Nanobody design against an esterase

The target is an esterase with this sequence: MKVVLLPGNGYHDDINKYYWFPYLIEKLTHLGLEVIAKNMPDWYLARRKYWEPFIIDTLKADKNSILVGHSSGAAATMRVLEKIKVFGAILVAGHYTDLGYREDKLSGYFDEPWKWSTIKKNTKWIAQFASKDDPFIPIEHSRFINNKLNTEYFEFENEQHFGYPNPKKEFPEIIELIKKKIKNNSSIFIFF

The starting nanobody, numbered sequentially along its chain, is: QVQLQESGGGLVQPGGSLRLSCAASGFTFDNTLESWVRQAPGEGREWVSYITNKHGITYYADSVKGRFTIARDNVKNTLYLLMDSLKSDDTAVYYCARQNLEYRSGYYRDGFRVWGQGTQVTVSS

Predicted starting complex, target first:
């Protein structure tokens, strides 16, 4: 079982320093999971034509993978799920339209309709983390994604963009969620 | 180039009220994050509140929630912080900041943010 961490657009530093990614790497590695956190190509725009093949062909996302996508990484996660099966997905501060942002208009993620039923079918579970005070993502985007995908949905009051403008270095709720999901996989007869 | 000027600080007794203003000169972006950030002596910066002009999203730090109100006047291009029920812990230099959200990517967050010079708020008896 491997966990693939996907950042937001515009991050050109070492992904192993991205917000709460160091925390996830440490805790998930301690649980015996393989954690994939690689610097992404096309970091500024996070364009679909570069990120989708990189996630699938280079990072080797597959049916034994959990994808954790933050912001643009959540959009990339949903587009990858239109194409391949994974074990689970975690969407953090995701959105389903470009919201008028220039980078998102250029990214390609929002240029065609979402295949919601395909996304839902291609993963055993989806969880979603959203905050009402996110300065970039109106909460109705997260609620709409929840309605389309029936996510295990966590809505916060004061988590902002989950690390911006106030830094977020820890994310224990993701650790507890993953622990629960890997235990339930050991009880495969209850998974329909 | 946008320049920000704070005003409305001063000395006030506990339980008092102040209104801070942040006047902007220069052009207005279609989508901005406008913030009040404070720094007490010997402390780090604390984000007090923000508002977005496009979607009206607001944030308040727990320390000020229910006592402070952020507001924007688009005609005057001015950001306000209405401060009620002031406590000694509110003593700080208050800065306004403005960020263009058309560039929401994180690669250069502080480089897309403009800061004012600050206004002193002192709460003492």
């Amino acid at each position: 079982m491997k966990v693939v961490l996907l950042p937001g657009n515009g991050y050109h530093d070492d992904i192993n320093k991205y917000y709460w990614f160091p925390y996830l790497i440490e805790k998930l590695t301690h649980l015996g999971l393989e954690v994939i956190a690689k610097n992404m190509p096309d970091w500024y725009l996070a364009r679909r034509k570069y990120w989708e093949p990189f996630i699938i062909d280079t990072l080797k996302a597959d049916k034994n993978s959990i994808l954790v996508g933050h912001s643009s990484g959540a959009a990339a996660t949903m587009r990858v799920l239109e194409k391949i099966k994974v074990f689970g997905a975690i969407l953090v501060a995701g959105h389903y339209t470009d919201l008028g942002y220039r980078e998102d208009k250029l990214s390609g993620y929002f240029d065609e309709p979402w295949k919601w039923s395909t996304i839902k079918k291609n993963t055993k579970w989806i969880a979603q983390f959203a905050s009402k005070d996110d300065p970039f993502i109106p909460i109705e985007h997260s609620r709409f994604i929840n309605n389309k995908l029936n996510t295990e949905y966590f809505e916060f009051e004061n988590e902002q963009h989950f690390g911006y403008p106030n830094p977020k270095k820890e994310f224990p709720e993701i650790i507890e969620l993953i622990k629960k999901k890997i235990k339930n996989n050991s009880s495969i007869f209850i998974f329909f | 180039q946008v320049q920000l000027q704070e005003s409305g600080g001063g000395l006030v007794q506990p339980g008092g009220s102040l209104r801070l203003s942040c006047a902007a000169s220069g052009f207005t972006f279609d989508n901005t994050l406008e913030s009040w950030v404070r720094q007490a002596p010997g402390e780090g910066r604390e984000w007090v509140s923000y508002i977005t002009n496009k979607h009206g999203i607001t944030y308040y730090a727990d320390s000020v929630k229910g006592r402070f109100t952020i507001a924007r006047d688009n005609v005057k291009n001015t950001l306000y912080l209405l401060m009620d029920s002031l406590k000694s812990d509110d003593t700080a230099v208050y800065y306004c900041a403005r960020q263009n959200l058309e560039y929401r990517s994180g690669y250069y967050r502080d480089g897309f943010r403009v800061w004012g010079q600050g206004t002193q708020v002192t709460v003492s008896s």

Every structure and binding outcome here is computed, not measured.

Mutant 1. The binder replacements are F to Y at position 29, H to F at position 55 and T to I at position 58. H55 rests against target P138, T58 grazes target D133, and F29 has no lasting contact. Against the starting design, the mutant is predicted to be a far better binder, and it becomes the incumbent. F55 reaches both target L99 and P138, while the other two positions gain nothing. A phenyl ring plausibly suits this nonpolar patch, although its effect is not isolated.

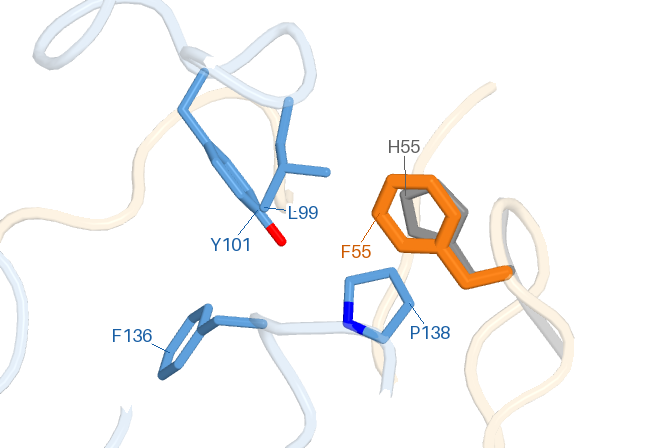
H to F at position 55, with the old side chain gray, the new one orange, and target L99, Y101, F136 and P138 blue. Here and below, any dashes link polar atoms that lie close in one sampled model; the text follows the consensus of the predictions, so the two can differ.

Mutant 2. The replacements are L to G at position 33, R to N at 104, S to R at 105 and Y to F at 108. L33 touches target P135, S105 target Y44 and E103, and Y108 target Y44. R104 forms a salt bridge with target D104 and lies against target Y101 and F136. What the set produces is much weaker predicted binding. No reliable pose emerges, perhaps partly because the salt bridge is removed.

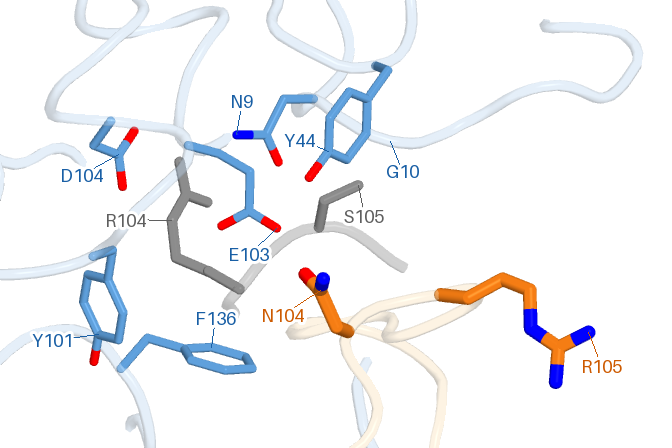
R to N at position 104 and S to R at 105, with target Y44, E103 and D104.

Mutant 3. The replacements are Y to K at position 59 and S to Y at 105. Y59 hydrogen-bonds to target Q160 and N166, and S105 sits against target Y44 and E103. The model expects binding to fall sharply. The binder cannot be placed with confidence, so contacts offer no explanation.

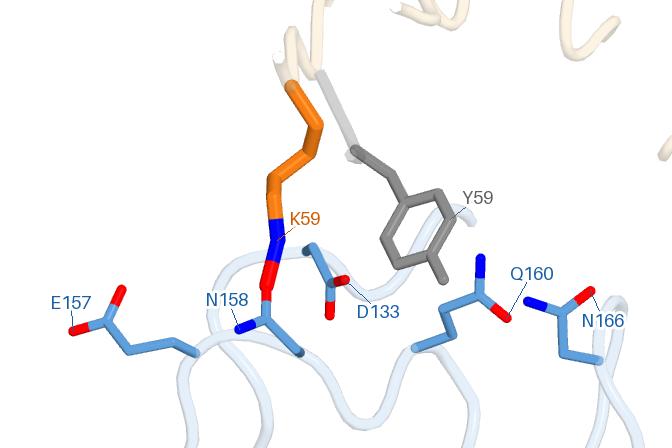
Y to K at position 59, with target D133, Q160 and N166.

Mutant 4. The replacements are I to T at position 58, Q to L at 99, N to D at 100 and Y to H at 108. Q99 hydrogen-bonds to target Y164, Y108 touches target Y44, I58 grazes target D133, and N100 has no steady partner. The prediction flags an affinity gain, and this mutant becomes the incumbent. H108 hydrogen-bonds to the backbone of target N9 and meets target G10, Y11 and Y19, while binder L99 only brushes target Y164. Binder L33 and L101 gain aromatic neighbours, so the benefit may lie in broader repacking.

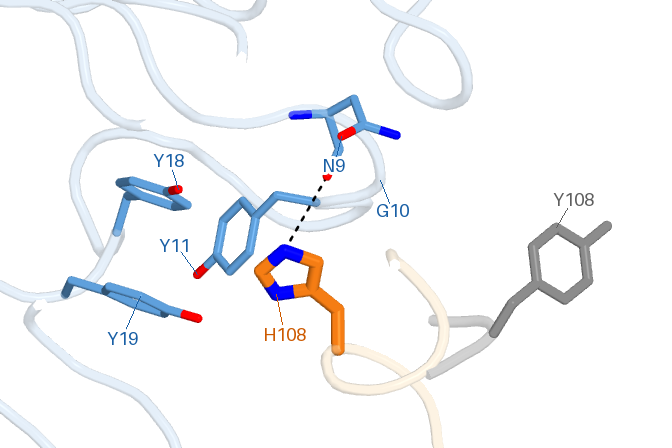
Y to H at position 108, with target N9, G10, Y11 and Y19.

Mutant 5. The replacements are K to H at position 54, I to M at 57 and L to M at 101. K54 hydrogen-bonds to the backbone of target L99, I57 lies along target D133 to P135, and L101 meets target Y101 and F136. The computed classification is strongly affinity-reducing. There is no dependable pose, though flexible methionines may fit less snugly than the branched side chains.

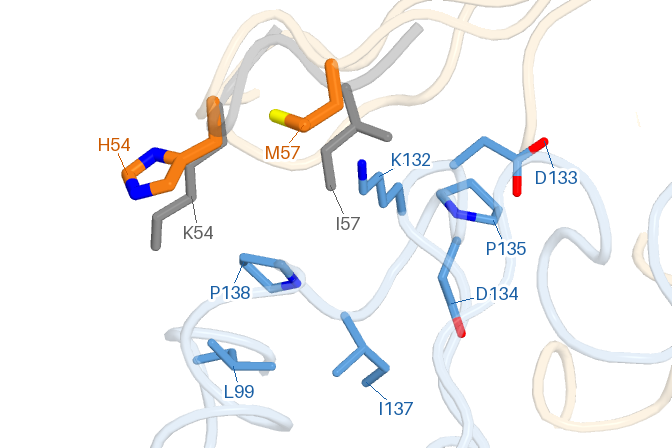
I to M at position 57 and K to H at 54, with target L99, D133 and P135.

Mutant 6. The replacements are F to L at position 55, E to Q at 102 and S to K at 105. F55 covers target L99 and P138, E102 forms a salt bridge with target R102, and S105 hydrogen-bonds to target E103. Given these, the mutant is expected to fall far short of the incumbent. Its placement is uncertain, but losing both a ring and a charge pair could contribute.

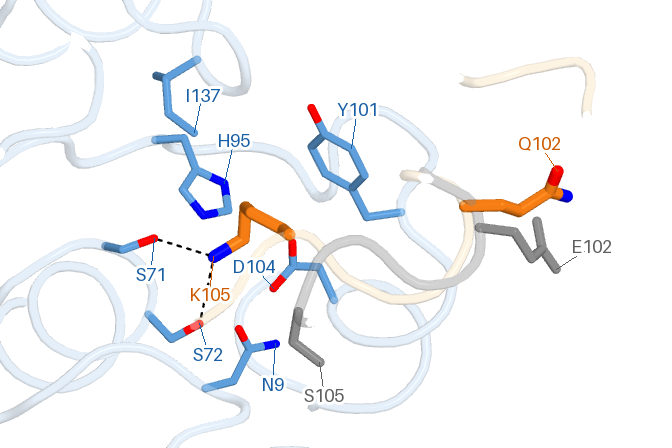
S to K at position 105 and E to Q at 102, with target N9, Y101 and D104.

Mutant 7. The replacements, all in CDR3, are L to R at position 99, Y to F at 103 and Y to W at 107. Binder L99 and Y103 only skim the target, whereas Y107 hydrogen-bonds to target Y19 and touches target F136 and Y164. Against the incumbent, the set is predicted to leave a much poorer binder. Without a trustworthy pose, the cause stays open.

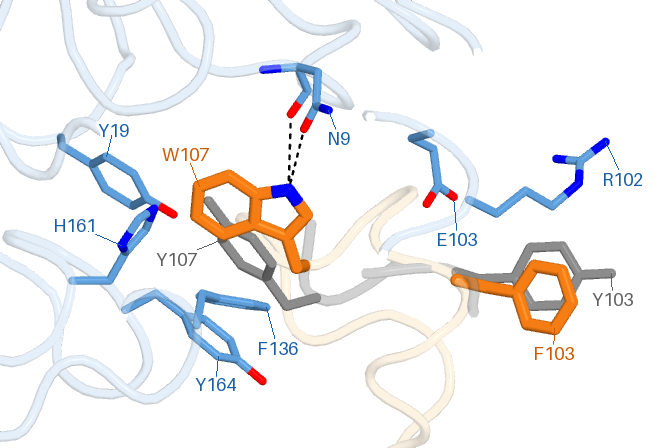
Y to W at position 107 and Y to F at 103, with target Y19, R102, F136 and Y164.

Mutant 8. The replacements, both in CDR2, are T to N at position 52 and N to T at 53. T52 rests on target P135, and N53 has no stable contact. What the pair produces is tighter predicted binding, making this the incumbent. N52 hydrogen-bonds to target Y101 and the backbone of target P135, and binder F55 now also meets target Y101. T53 still has no steady partner, so the amide bridging two target loops is the likelier cause, though it is not tried alone.

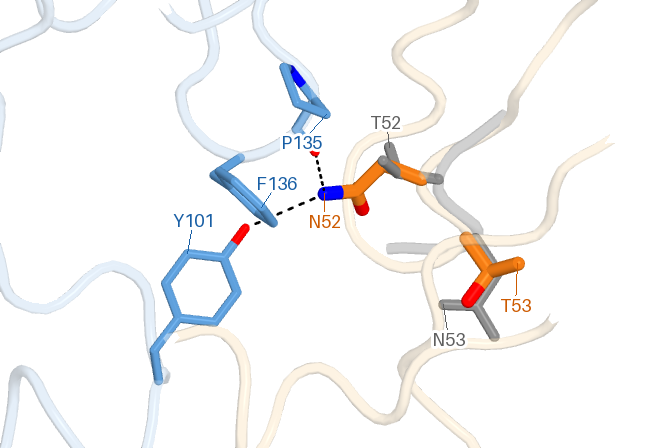
T to N at position 52 and N to T at 53, with target Y101, P135 and F136.

Mutant 9. The replacements are K to L at position 54, F to L at 55, I to Y at 57 and R to N at 109. K54 touches target G100, F55 target L99, Y101 and P138, and I57 target D133, D134 and P138. R109 hydrogen-bonds to target Y19 and lies against target F136 and Y164. The model expects binding to drop steeply. The binder shifts: Y57 bonds to the backbone of target K132 and L54 meets target Y101, but L55 keeps only target L99 and N109 disengages. The shorter side chains at 55 and 109 probably cannot span their former partners.

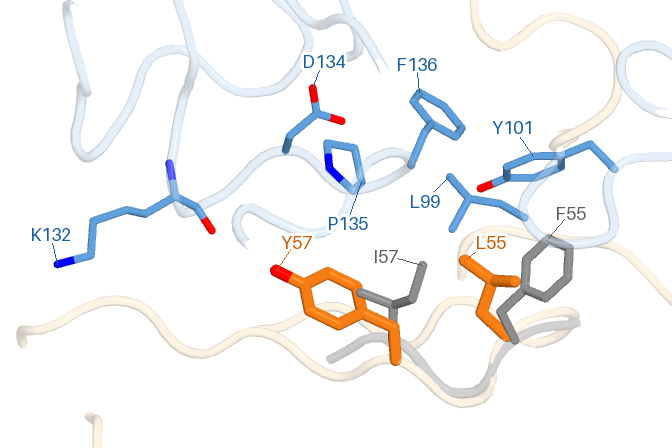
I to Y at position 57 and F to L at 55, with target L99, K132 and P135.

Mutant 10. The replacements are T to H at position 58 and R to F at 104. T58 grazes target D133, while R104 pairs with target D104 and touches target Y101 and F136. The prediction flags a large affinity loss. H58 remains marginal, and F104 retains only target F136. This suggests that nonpolar bulk cannot stand in for arginine's charge and reach.

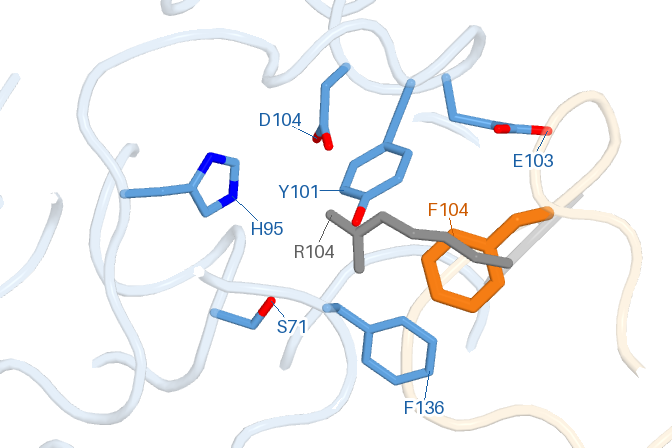
R to F at position 104, with target Y101, D104 and F136.

Mutant 11. The replacements are Y to R at position 59 and L to F at 101. Y59 lies on target D133 and Q160 and hydrogen-bonds to target N166, while L101 adjoins target Y101 and F136. The modelled classification is strongly affinity-reducing. No convincing pose is found. As in mutant 3, a flexible cation may be a poor substitute for tyrosine, though both mutants carry another replacement.

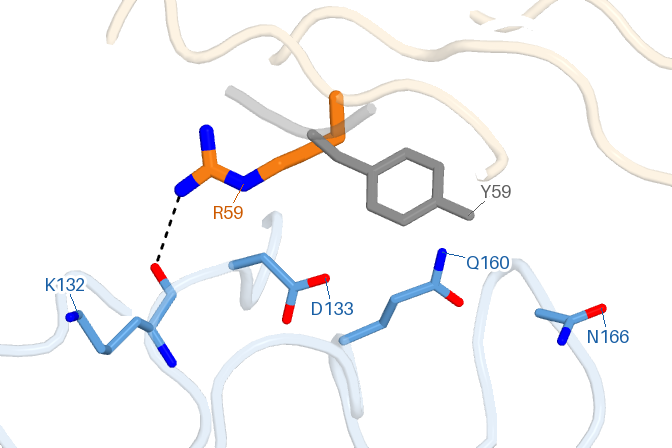
Y to R at position 59, with target D133, Q160 and N166.

Mutant 12. The replacements are K to R at position 54, E to T at 102, S to Q at 105 and H to L at 108. K54 touches target G100, E102 target R102, S105 target N9 and E103, and H108 target Y44. Given these, the mutant is expected to fall short of the incumbent. R54 bonds to the backbone of target L99 and Q105 to target N9, but T102 and L108 make only glancing contact. Lost hydrogen bonds to target Y44, Y101 and E103 may outweigh the new ones.

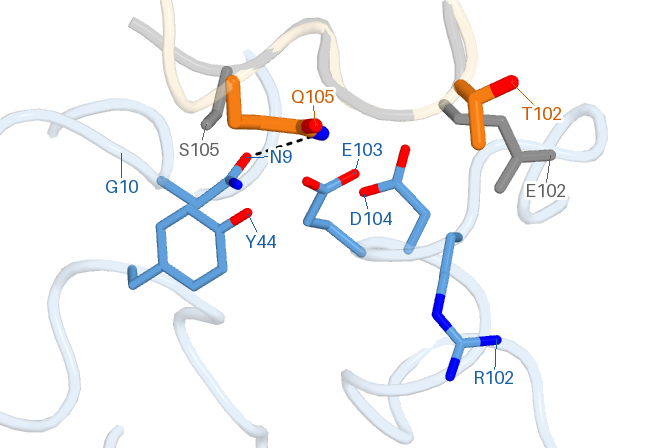
S to Q at position 105 and E to T at 102, with target N9, R102 and E103.

Mutant 13. The replacements are E to R at position 102 and R to D at 104. Binder E102 lies against target R102, and binder R104 pairs with target D104. Against the incumbent, the result is predicted to be a far poorer binder. The pose moves, and both new side chains hardly reach the target. Each now carries the same charge as its former partner, so repulsion is a likely cause.

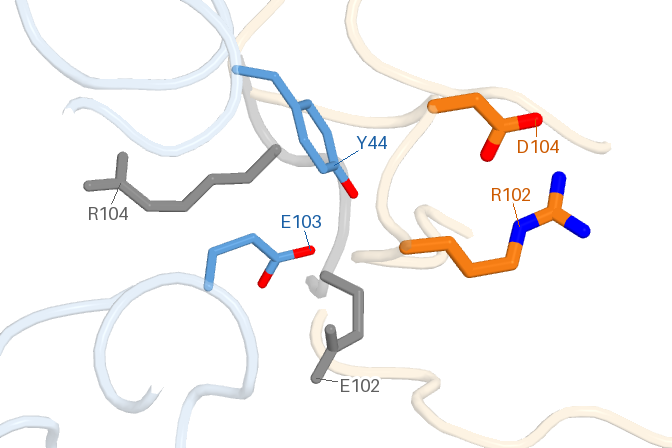
R to D at position 104 and E to R at 102, with target Y44 and E103.

Mutant 14. The replacements are I to N at position 57, S to R at 105 and H to V at 108. I57 contacts target D133, D134 and P138, while S105 and H108 hydrogen-bond to target E103 and Y44 respectively. What the set produces is weaker predicted binding. R105 gains a salt bridge with target E103 and V108 meets target F136 and Y164, but N57 merely brushes target P138. Binder Y59 also loses its bond to target N166, so a loosened CDR2 may outweigh the gains.

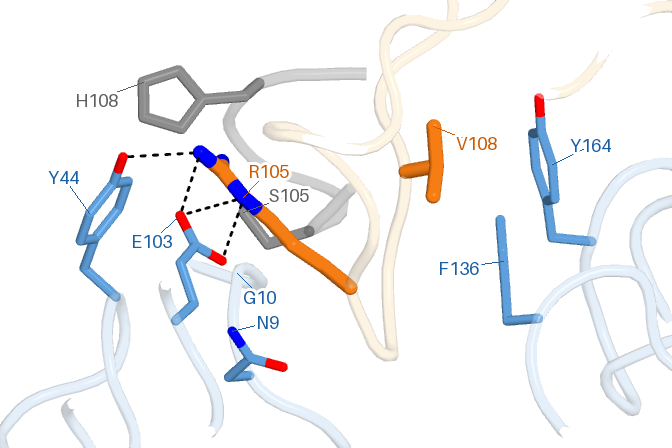
S to R at position 105 and H to V at 108, with target Y44, E103, F136 and Y164.

Mutant 15. The replacements are Y to W at position 50, L to I at 101 and H to K at 108. Y50 hydrogen-bonds to the backbone of target D133 and rests on target P135 and P165. L101 touches target Y101 and F136, and H108 target Y44. The model expects binding to fall heavily. The pose is unresolved, though tryptophan's bulk and lack of a hydroxyl could play a part.

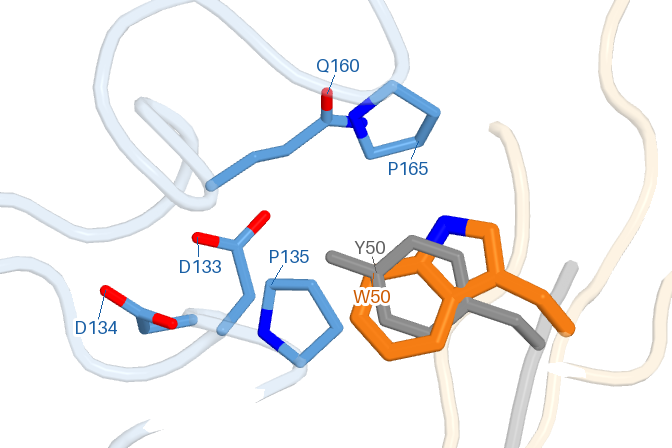
Y to W at position 50, with target D133, P135 and P165.

Mutant 16. The replacements are H to G at position 108 and R to E at 113. H108 hydrogen-bonds to target Y44, and R113 to target Y164. The prediction flags little change in affinity, and the incumbent stays. G108 has no steady contact, while E113 keeps the bond to target Y164. A tyrosine hydroxyl can both donate and accept hydrogen bonds, which may explain why either charge serves.

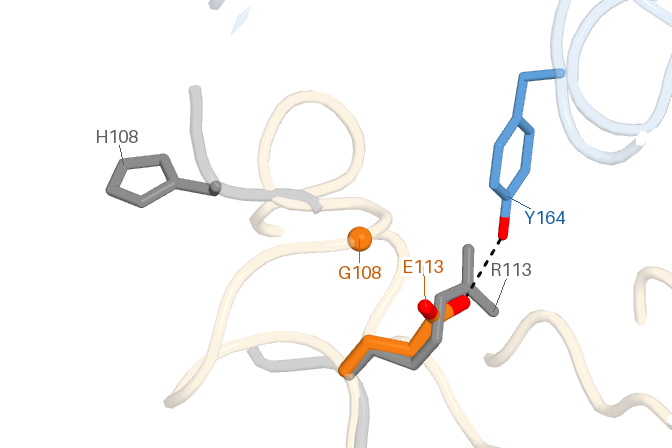
H to G at position 108 and R to E at 113, with target Y164.

The best design overall is mutant 8, predicted to bind far better than the start. It carries binder Y29, N52, T53, F55, L99, D100 and H108, with position 58 back to T.

Its sequence is: QVQLQESGGGLVQPGGSLRLSCAASGFTYDNTLESWVRQAPGEGREWVSYINTKFGITYYADSVKGRFTIARDNVKNTLYLLMDSLKSDDTAVYYCARLDLEYRSGYHRDGFRVWGQGTQVTVSS

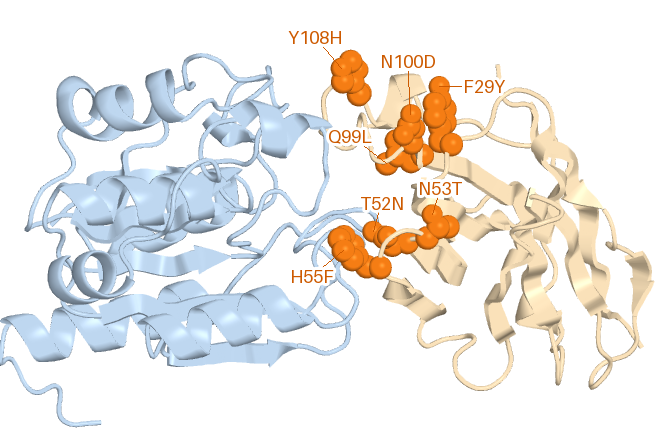
The final complex, with the target pale blue, the binder pale orange and side chains that differ from the start as orange spheres.

Against this esterase, the predictions favor a CDR2 that combines close packing with neutral hydrogen-bonding groups. That means an aromatic F55 over target L99, Y101 and P138, a branched I57 along target D133 and D134, and an amide at 52 linking target Y101 and P135. Tyrosines at 50 and 59 supply bonds to target D133 and N166.

In CDR3, they favor L101 against target Y101 and F136, a positive R104 for target D104, an acidic E102 beside target R102, a small polar S105 for target E103, and a long R109 reaching target Y19, F136 and Y164. Binder Y107 adds a backbone bond to target G10, while binder positions 108 and 113 appear more tolerant. Although every mutant combines replacements, the predictions argue against removing the positive charge at binder position 104, putting a cation at 59, shortening 55 or 109, or reshaping the branched side chains at 57 and 101.